The site on this bacterial tautomerase family protein poses a problem of mixed chemistry. Charged side chains, many of them acidic, lie among methionines, a phenylalanine and loops with exposed backbone. A binder has to cover the nonpolar patches while giving any polar group it buries a replacement for the water it displaces.

The target sequence is: MPFVNIYLPANFTAEVKKEISLSVHHSLMENFGIPENDYFQVIHAMDLEHLIFPERYLDIPHTADLIYIHITCGTGRTMEMKKELYASIAQKINERTKISTNDVIIILNEISWENWSFGEGIAQRVS

The starting design, a helical minibinder of 65 residues, is: MSELERDLAKAIRRHARRLSRARRAGDPESARRYAKVLRNFLENYGDFAREQLSPEILRAIEEYQ

Folding the sequences together gives this model.
Amino acid sequence: MPFVNIYLPANFTAEVKKEISLSVHHSLMENFGIPENDYFQVIHAMDLEHLIFPERYLDIPHTADLIYIHITCGTGRTMEMKKELYASIAQKINERTKISTNDVIIILNEISWENWSFGEGIAQRVS
Amino acid sequence: MSELERDLAKAIRRHARRLSRARRAGDPESARRYAKVLRNFLENYGDFAREQLSPEILRAIEEYQ
Repeated sequence: MPFVNIYLPANFTAEVKKEISLSVHHSLMENFGIPENDYFQVIHAMDLEHLIFPERYLDIPHTADLIYIHITCGTGRTMEMKKELYASIAQKINERTKISTNDVIIILNEISWENWSFGEGIAQRVS
Repeated sequence: MSELERDLAKAIRRHARRLSRARRAGDPESARRYAKVLRNFLENYGDFAREQLSPEILRAIEEYQ
């Protein structure tokens, strides 16, 4: 079960926010094989002054359309799977919203199952 | 078949090809990881995922844990 935080400009329309959310979820389904109902996201609509980023990083230009996507998941994926996930997310967002792939920043954080509790105050994934 | 289902089927078949490639290359670490992802597809999408996979690939998934 991946947990996703999406930080995006508050002036994005409801339709654009929905397409970004679906792009991330469909990419996780296709590249990580998660079930369709493992849909756990928080969308953070931020005033632009609170989305802080450089105009350029690693020679990649950034604009006022910049999005931060923070994904926390269990361990065990290969580097190739992760690279494919990043590409899939950026491509789907660009295709569905016209937001540049330059403006899509993704951070993937893998944590062991002992660090998860899905309710009832217990760690369901550990014996 | 929906657009999502077509994309999912393509993704399943792509992972199957990567499992095959890792097997032929003698790379069991990569093969194990692709097999794990394919097991997730089988667990979560049942007969839909199984229909995308050859008997050879289904056997390979069980060989790599």

All structures and binding changes here are computational predictions, not observations. Each mutant is compared with the parent sequence, the best design up to that point. The starting design has no reliably placed binding mode.

The first mutant changes arginine 14 to aspartate in the binder's first helix, and phenylalanine 41 to leucine and asparagine 44 to valine in its second. None has an assignable contact yet. The combination is predicted to be harmful. The binder still finds no definite position, so contacts offer no explanation.

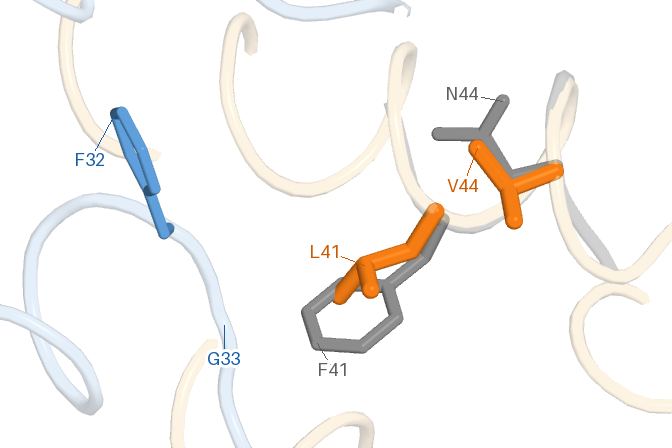
Phenylalanine 41 to leucine and asparagine 44 to valine near target Phe32 and Gly33, with the old binder overlaid on the new pose, old side chains in gray, new ones in orange and target residues in blue. These views use one predicted model apiece and draw its polar contacts as dashes; the text counts only contacts that most of the models share.

Next, leucine 8 to isoleucine and alanine 11 to threonine, both in the first helix, accompany phenylalanine 41 to leucine, again without known partners. The prediction is that they are harmful, and the placement remains uncertain. Isoleucine and threonine branch close to the backbone, which can strain a helix, but that is only a possible cause.

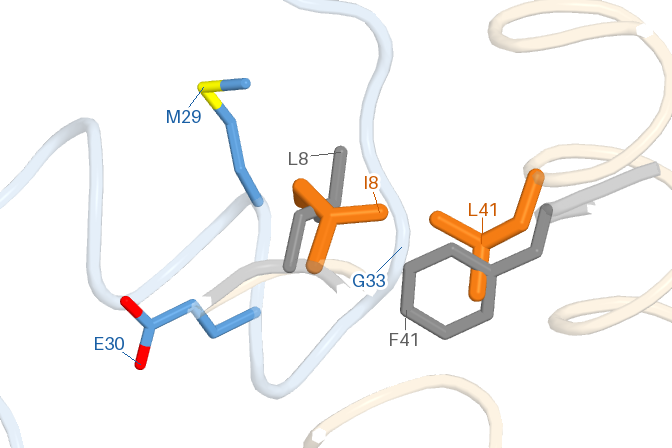
Phenylalanine 41 to leucine and leucine 8 to isoleucine, with target Met29, Glu30 and Gly33.

A single substitution in the second helix takes arginine 33 to alanine, at another position with no defined contacts. It is predicted to be very helpful and enters the parent sequence. The complex now has a well-defined arrangement, with binder Ala33 just grazing the target's Gly76, Thr78 and Met81. Since alanine contributes so little itself, the likely gain is the removal of a long, charged side chain that kept the helix from settling against the target.

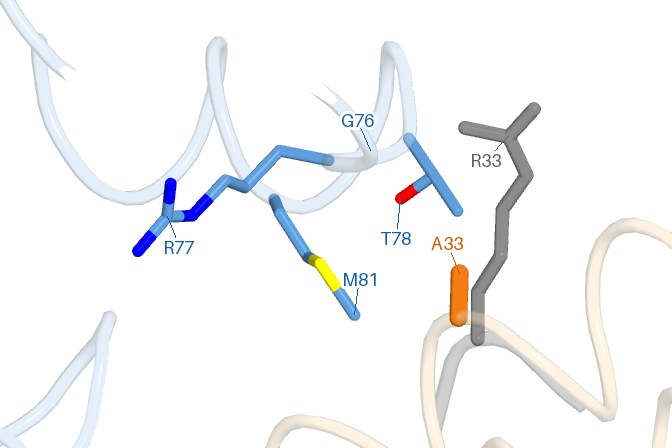
Arginine 33 to alanine, with target Gly76, Arg77, Thr78 and Met81.

The following mutant combines aspartate 7 to leucine, asparagine 44 to threonine and tyrosine 45 to glutamate. Binder Asp7 forms a salt bridge with target Lys92, although it also lies against the like-charged Glu30. Asn44 and Tyr45 hydrogen bond to the target backbone at Gly33 and Ile34, respectively, and both rest on Pro35. The set is predicted to be very harmful, and the defined binding mode disappears. Disturbing polar anchors on both helices at once may be the cause.

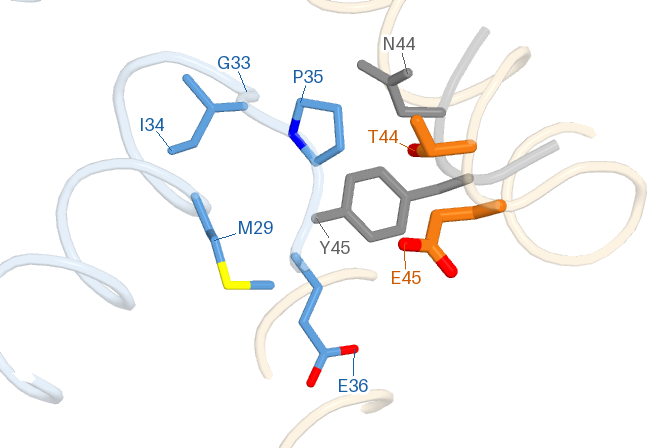
Tyrosine 45 to glutamate and asparagine 44 to threonine, with target Met29 and the loop from Gly33 to Glu36.

Tyrosine 34 to phenylalanine is then paired with asparagine 40 to arginine. Binder Tyr34 hydrogen bonds to target Thr78 and Glu80 and leans on Thr78 and Met81, while Asn40 bonds to the backbone of target Phe32 and touches Gly33. This pair, too, is predicted to be very harmful. Phe34 still meets Glu80 and Met81 but has no hydroxyl to bond with, and Arg40 brings its positive charge near target Arg77. Binder Arg21 also loses its salt bridge to Glu80. Lost hydrogen bonds and repulsion could both contribute.

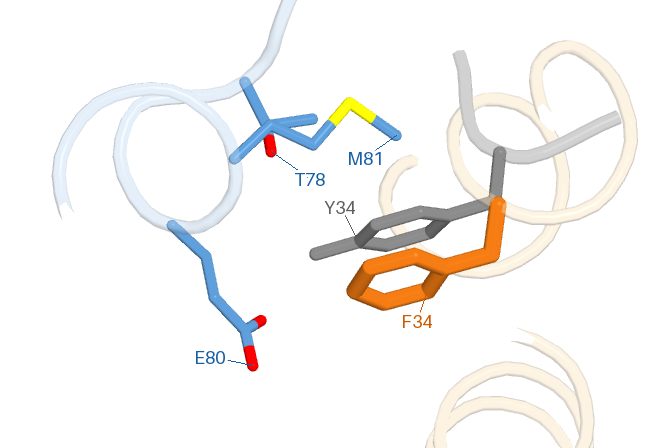
Tyrosine 34 to phenylalanine, with target Thr78, Glu80 and Met81.

Another mutant couples tyrosine 34 to phenylalanine with phenylalanine 41 to leucine. Tyr34 has the same contacts as before, and binder Phe41 covers target Glu30 and Gly33. The result is predicted to be harmful. Phe34 only brushes Glu80 and Glu84, Leu41 keeps Gly33 alone, and several first-helix contacts fall away. Small packing gains elsewhere apparently do not make up for this.

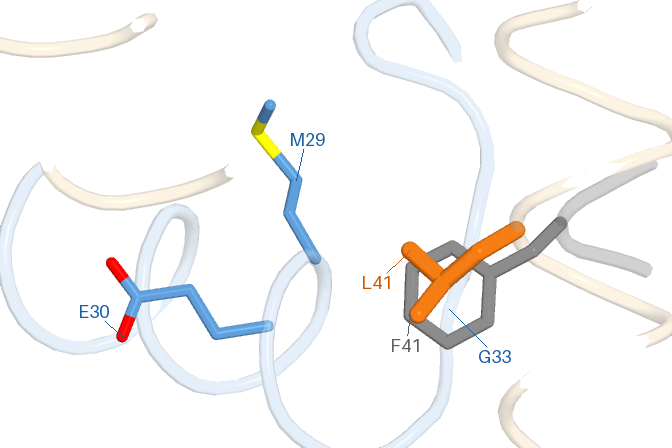
Phenylalanine 41 to leucine, with target Met29, Glu30 and Gly33.

Leucine 4 to histidine comes with asparagine 40 to glutamine. Binder Leu4 sits against target His26 and Met29, and Asn40 holds the Phe32 backbone. Together the substitutions are predicted to be very harmful. His4 keeps both neighbors, though it is more polar than leucine. Gln40 makes only glancing contacts, and binder His15 loses its bond to the backbone of target Glu30. The extra methylene at position 40 may carry the amide past its partner, but its effect is not isolated.

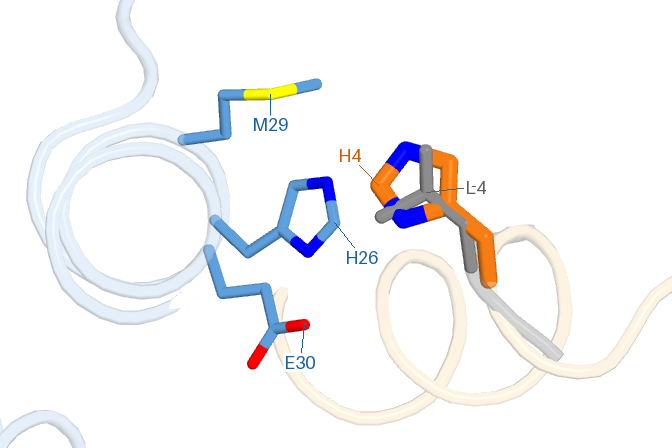
Leucine 4 to histidine, with target His26, Met29 and Glu30.

Serine 30 to lysine alters a second-helix residue that scarcely reaches target Thr78. This substitution is predicted to be harmful. Binder Lys30 forms a salt bridge with target Glu80, but binder Arg21 loses its own and Arg18 stops packing there. In this background the lysine seems to compete for a carboxylate that is already occupied.

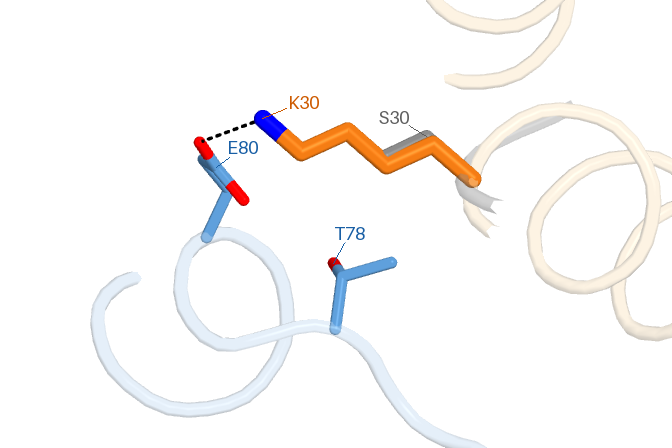
Serine 30 to lysine, with target Thr78 and Glu80.

The next mutant changes arginine 18 to histidine and phenylalanine 41 to histidine. Binder Arg18 forms salt bridges with target Glu80 and Glu84, and Phe41 lies over Glu30 and Gly33. The pair is predicted to be very helpful, and both join the parent sequence. His18 hydrogen bonds to Glu84, while His41 stays against Glu30 and adds a hydrogen bond to its backbone. An imidazole may suit position 41 because it packs as a flat ring and also satisfies a polar group. The gain comes despite lost salt bridges, including that of binder Arg21, and cannot be assigned to either histidine alone.

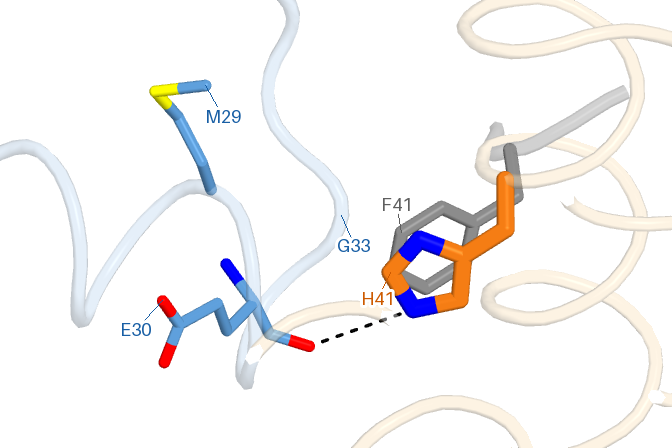
Phenylalanine 41 to histidine, with target Met29, Glu30 and Gly33.

Histidine 41 to asparagine follows on its own, replacing the ring that touches and bonds to target Glu30. The predicted effect is very harmful. Asn41 makes only faint contact with Gly33, and binder His15 loses its bond to the backbone of target Asn31. Polarity alone seems insufficient here, as the smaller amide probably lacks the ring's reach and surface.

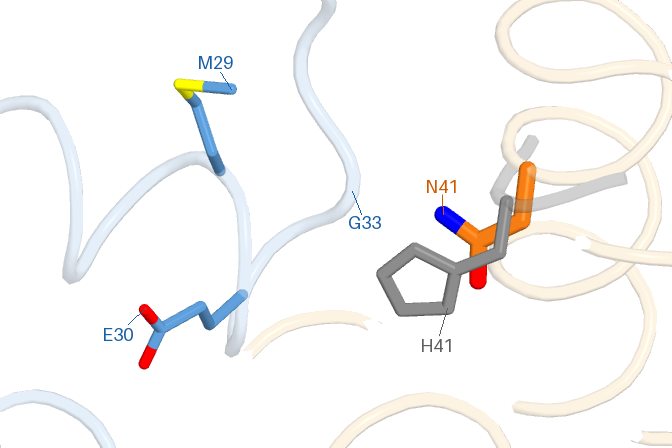
Histidine 41 to asparagine, with target Met29, Glu30 and Gly33.

Two nonpolar positions change together, leucine 4 to valine and valine 37 to isoleucine. Binder Leu4 now rests on target His26, and Val37 on Phe32 and Met81. Conservative as they look, the substitutions are predicted to be very harmful. Val4 hardly reaches His26 and Glu30, Ile37 retains the same partners, and binder His15 again loses its bond to Asn31. Lost reach at one position or crowding at the other could be responsible.

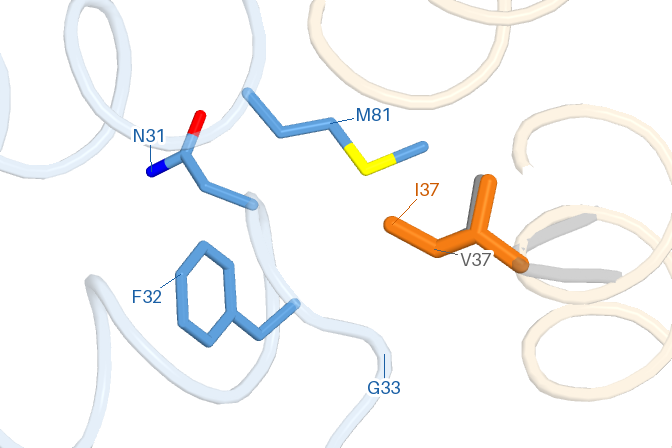
Valine 37 to isoleucine, with target Asn31, Phe32, Gly33 and Met81.

Histidine 15 to glutamine, serine 30 to lysine and tyrosine 45 to arginine make up the next mutant. Binder His15 touches target Asn31 and bonds to its backbone, whereas Ser30 only skims Thr78, and Tyr45 by now only skims Met29 and Ile34. The trio is predicted to be helpful and is carried into the parent sequence. Gln15 bonds to the backbone of target Glu30, Lys30 pairs with Glu80, and Arg45 lightly touches Met29 and Glu36. Binder His18 also gains packing against Glu80. Unlike before, the lysine has no arginine salt bridge to displace, which may explain the contrast, although the other substitutions could supply the gain.

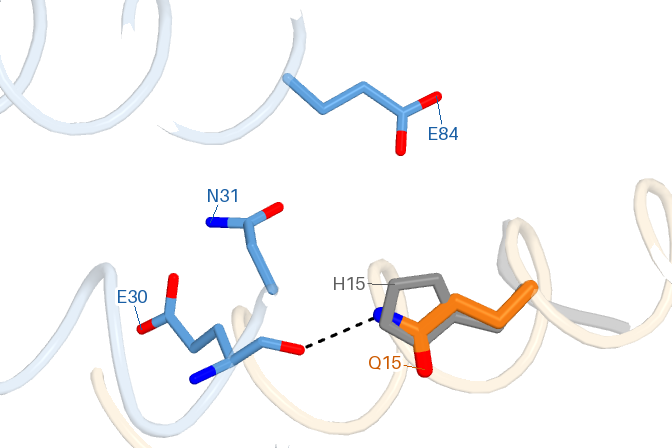
Histidine 15 to glutamine, with target Glu30, Asn31 and Glu84.

Glutamate 3 to alanine removes a first-helix charge that pairs with target Arg96 but also lies near Glu95. The substitution is predicted to be harmless, with no clear benefit, so the parent sequence stands. Ala3 has no persistent contact. The lost attraction and the relieved repulsion may roughly cancel.

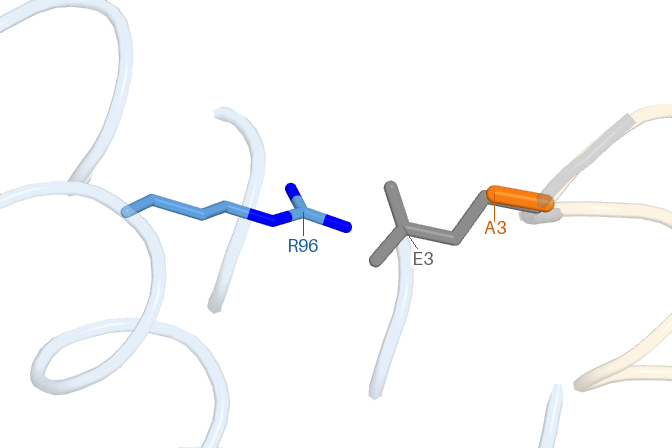
Glutamate 3 to alanine, with target Arg96.

Asparagine 44 to glutamine lengthens a side chain that bonds to the backbone of target Gly33 and rests on Pro35. It is likewise predicted to be harmless and is not retained. Gln44 keeps the proline contact without the hydrogen bond. Binder Arg45 gains a bond to the backbone of target Ile34 and His41 gains contact with Gly33, which may compensate.

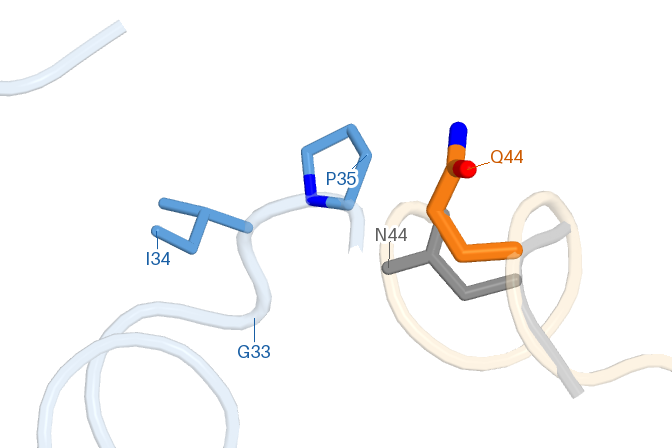
Asparagine 44 to glutamine, with target Gly33, Ile34 and Pro35.

A further mutant carries alanine 11 to valine, tyrosine 34 to phenylalanine and asparagine 44 to glycine. Binder Ala11 touches target Glu30, Tyr34 bonds to Thr78 and lies against it and Met81, and Asn44 holds Gly33 and Pro35. These substitutions are predicted to be harmful. Val11 extends to Asn31, and binder Gln15 shifts its bond from Glu30 to Asn31. Phe34 keeps its packing without the hydrogen bond, and Gly44 has no lasting contact. Those losses, along with glycine's weak helix preference, plausibly outweigh the added contact.

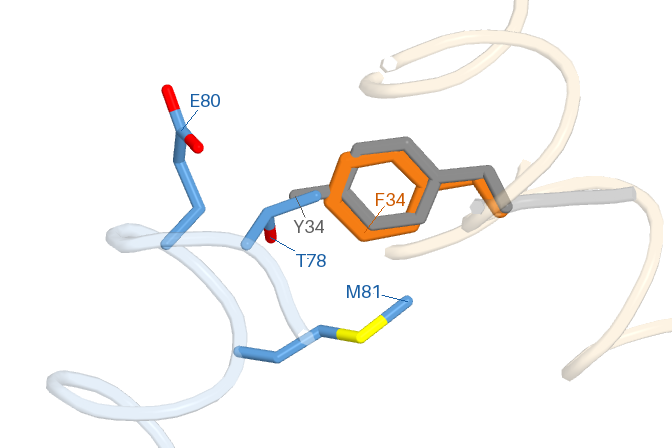
Tyrosine 34 to phenylalanine, with target Thr78, Glu80 and Met81.

Alanine 11 to glutamate is combined with lysine 30 to isoleucine, changing the binder residue against target Glu30 and the one paired with Glu80. The prediction for this mutant is harmful. Glu11 contacts Glu30 and Asn31, and Ile30 trades the salt bridge for packing on Thr78. Binder Arg14 and His18 lose their hydrogen bonds to target Asn31 and Glu84. Despite new backbone bonds elsewhere, adding an acid and removing a base probably suits this acidic surface poorly.

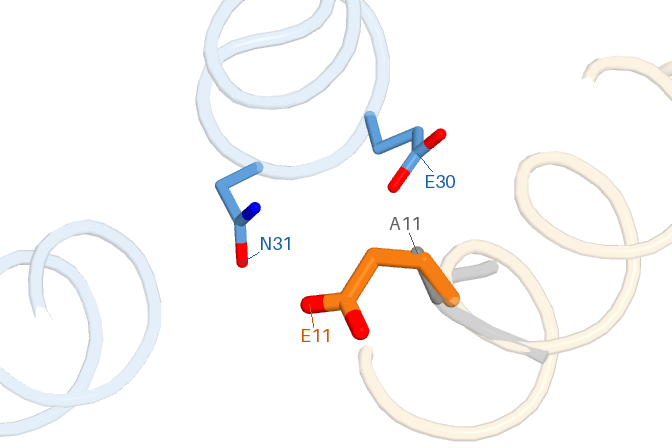
Alanine 11 to glutamate, with target Glu30 and Asn31.

The best design overall is the parent sequence carrying Gln15, His18, Lys30, Ala33, His41 and Arg45. It has a well-defined modelled interface and is predicted to bind far better than the starting design.

Its sequence is: MSELERDLAKAIRRQARHLSRARRAGDPEKARAYAKVLRNHLENRGDFAREQLSPEILRAIEEYQ

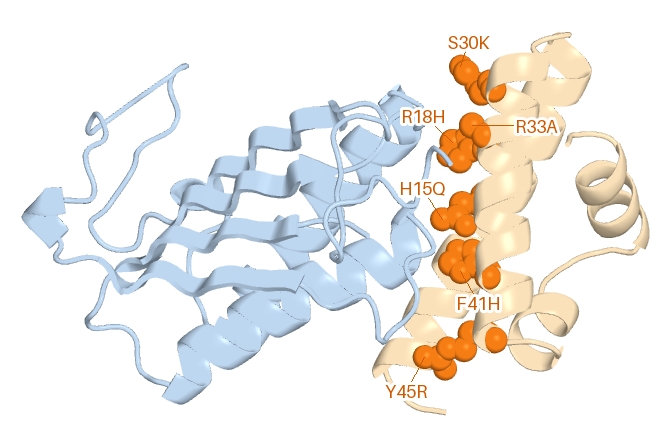
The whole final complex, with the target in pale blue, the binder in pale orange and side chains that differ from the start as orange spheres.

For this target, the predictions favor a binder that combines close packing with hydrogen bonds to exposed backbone. The clearest preferences, from single substitutions, are alanine over arginine at binder position 33 and histidine over asparagine at 41, where the ring both covers target Glu30 and bonds to its backbone. Gln15, Asn40 and Asn44 supply amides along the target stretch from Glu30 to Pro35, and glutamine also serves at 44. Leu4 against target His26 and Val37 against Phe32 and Met81 provide nonpolar contact, with Leu8 and Ala11 beside Glu30. Tyr34 offers both a ring for Met81 and a hydroxyl for Thr78. Charges are best given distinct partners: binder Asp7 with target Lys92, Arg14 with Glu84, supported by the hydrogen bond from His18, and Lys30 with Glu80. Glu3 appears dispensable.

The predictions argue against crowding positive side chains around target Glu80. On weaker evidence, since these changes only come in combination, they also disfavor removing the hydroxyl of Tyr34, lengthening Asn40, enlarging Ala11, or altering the shapes of Leu4 and Val37.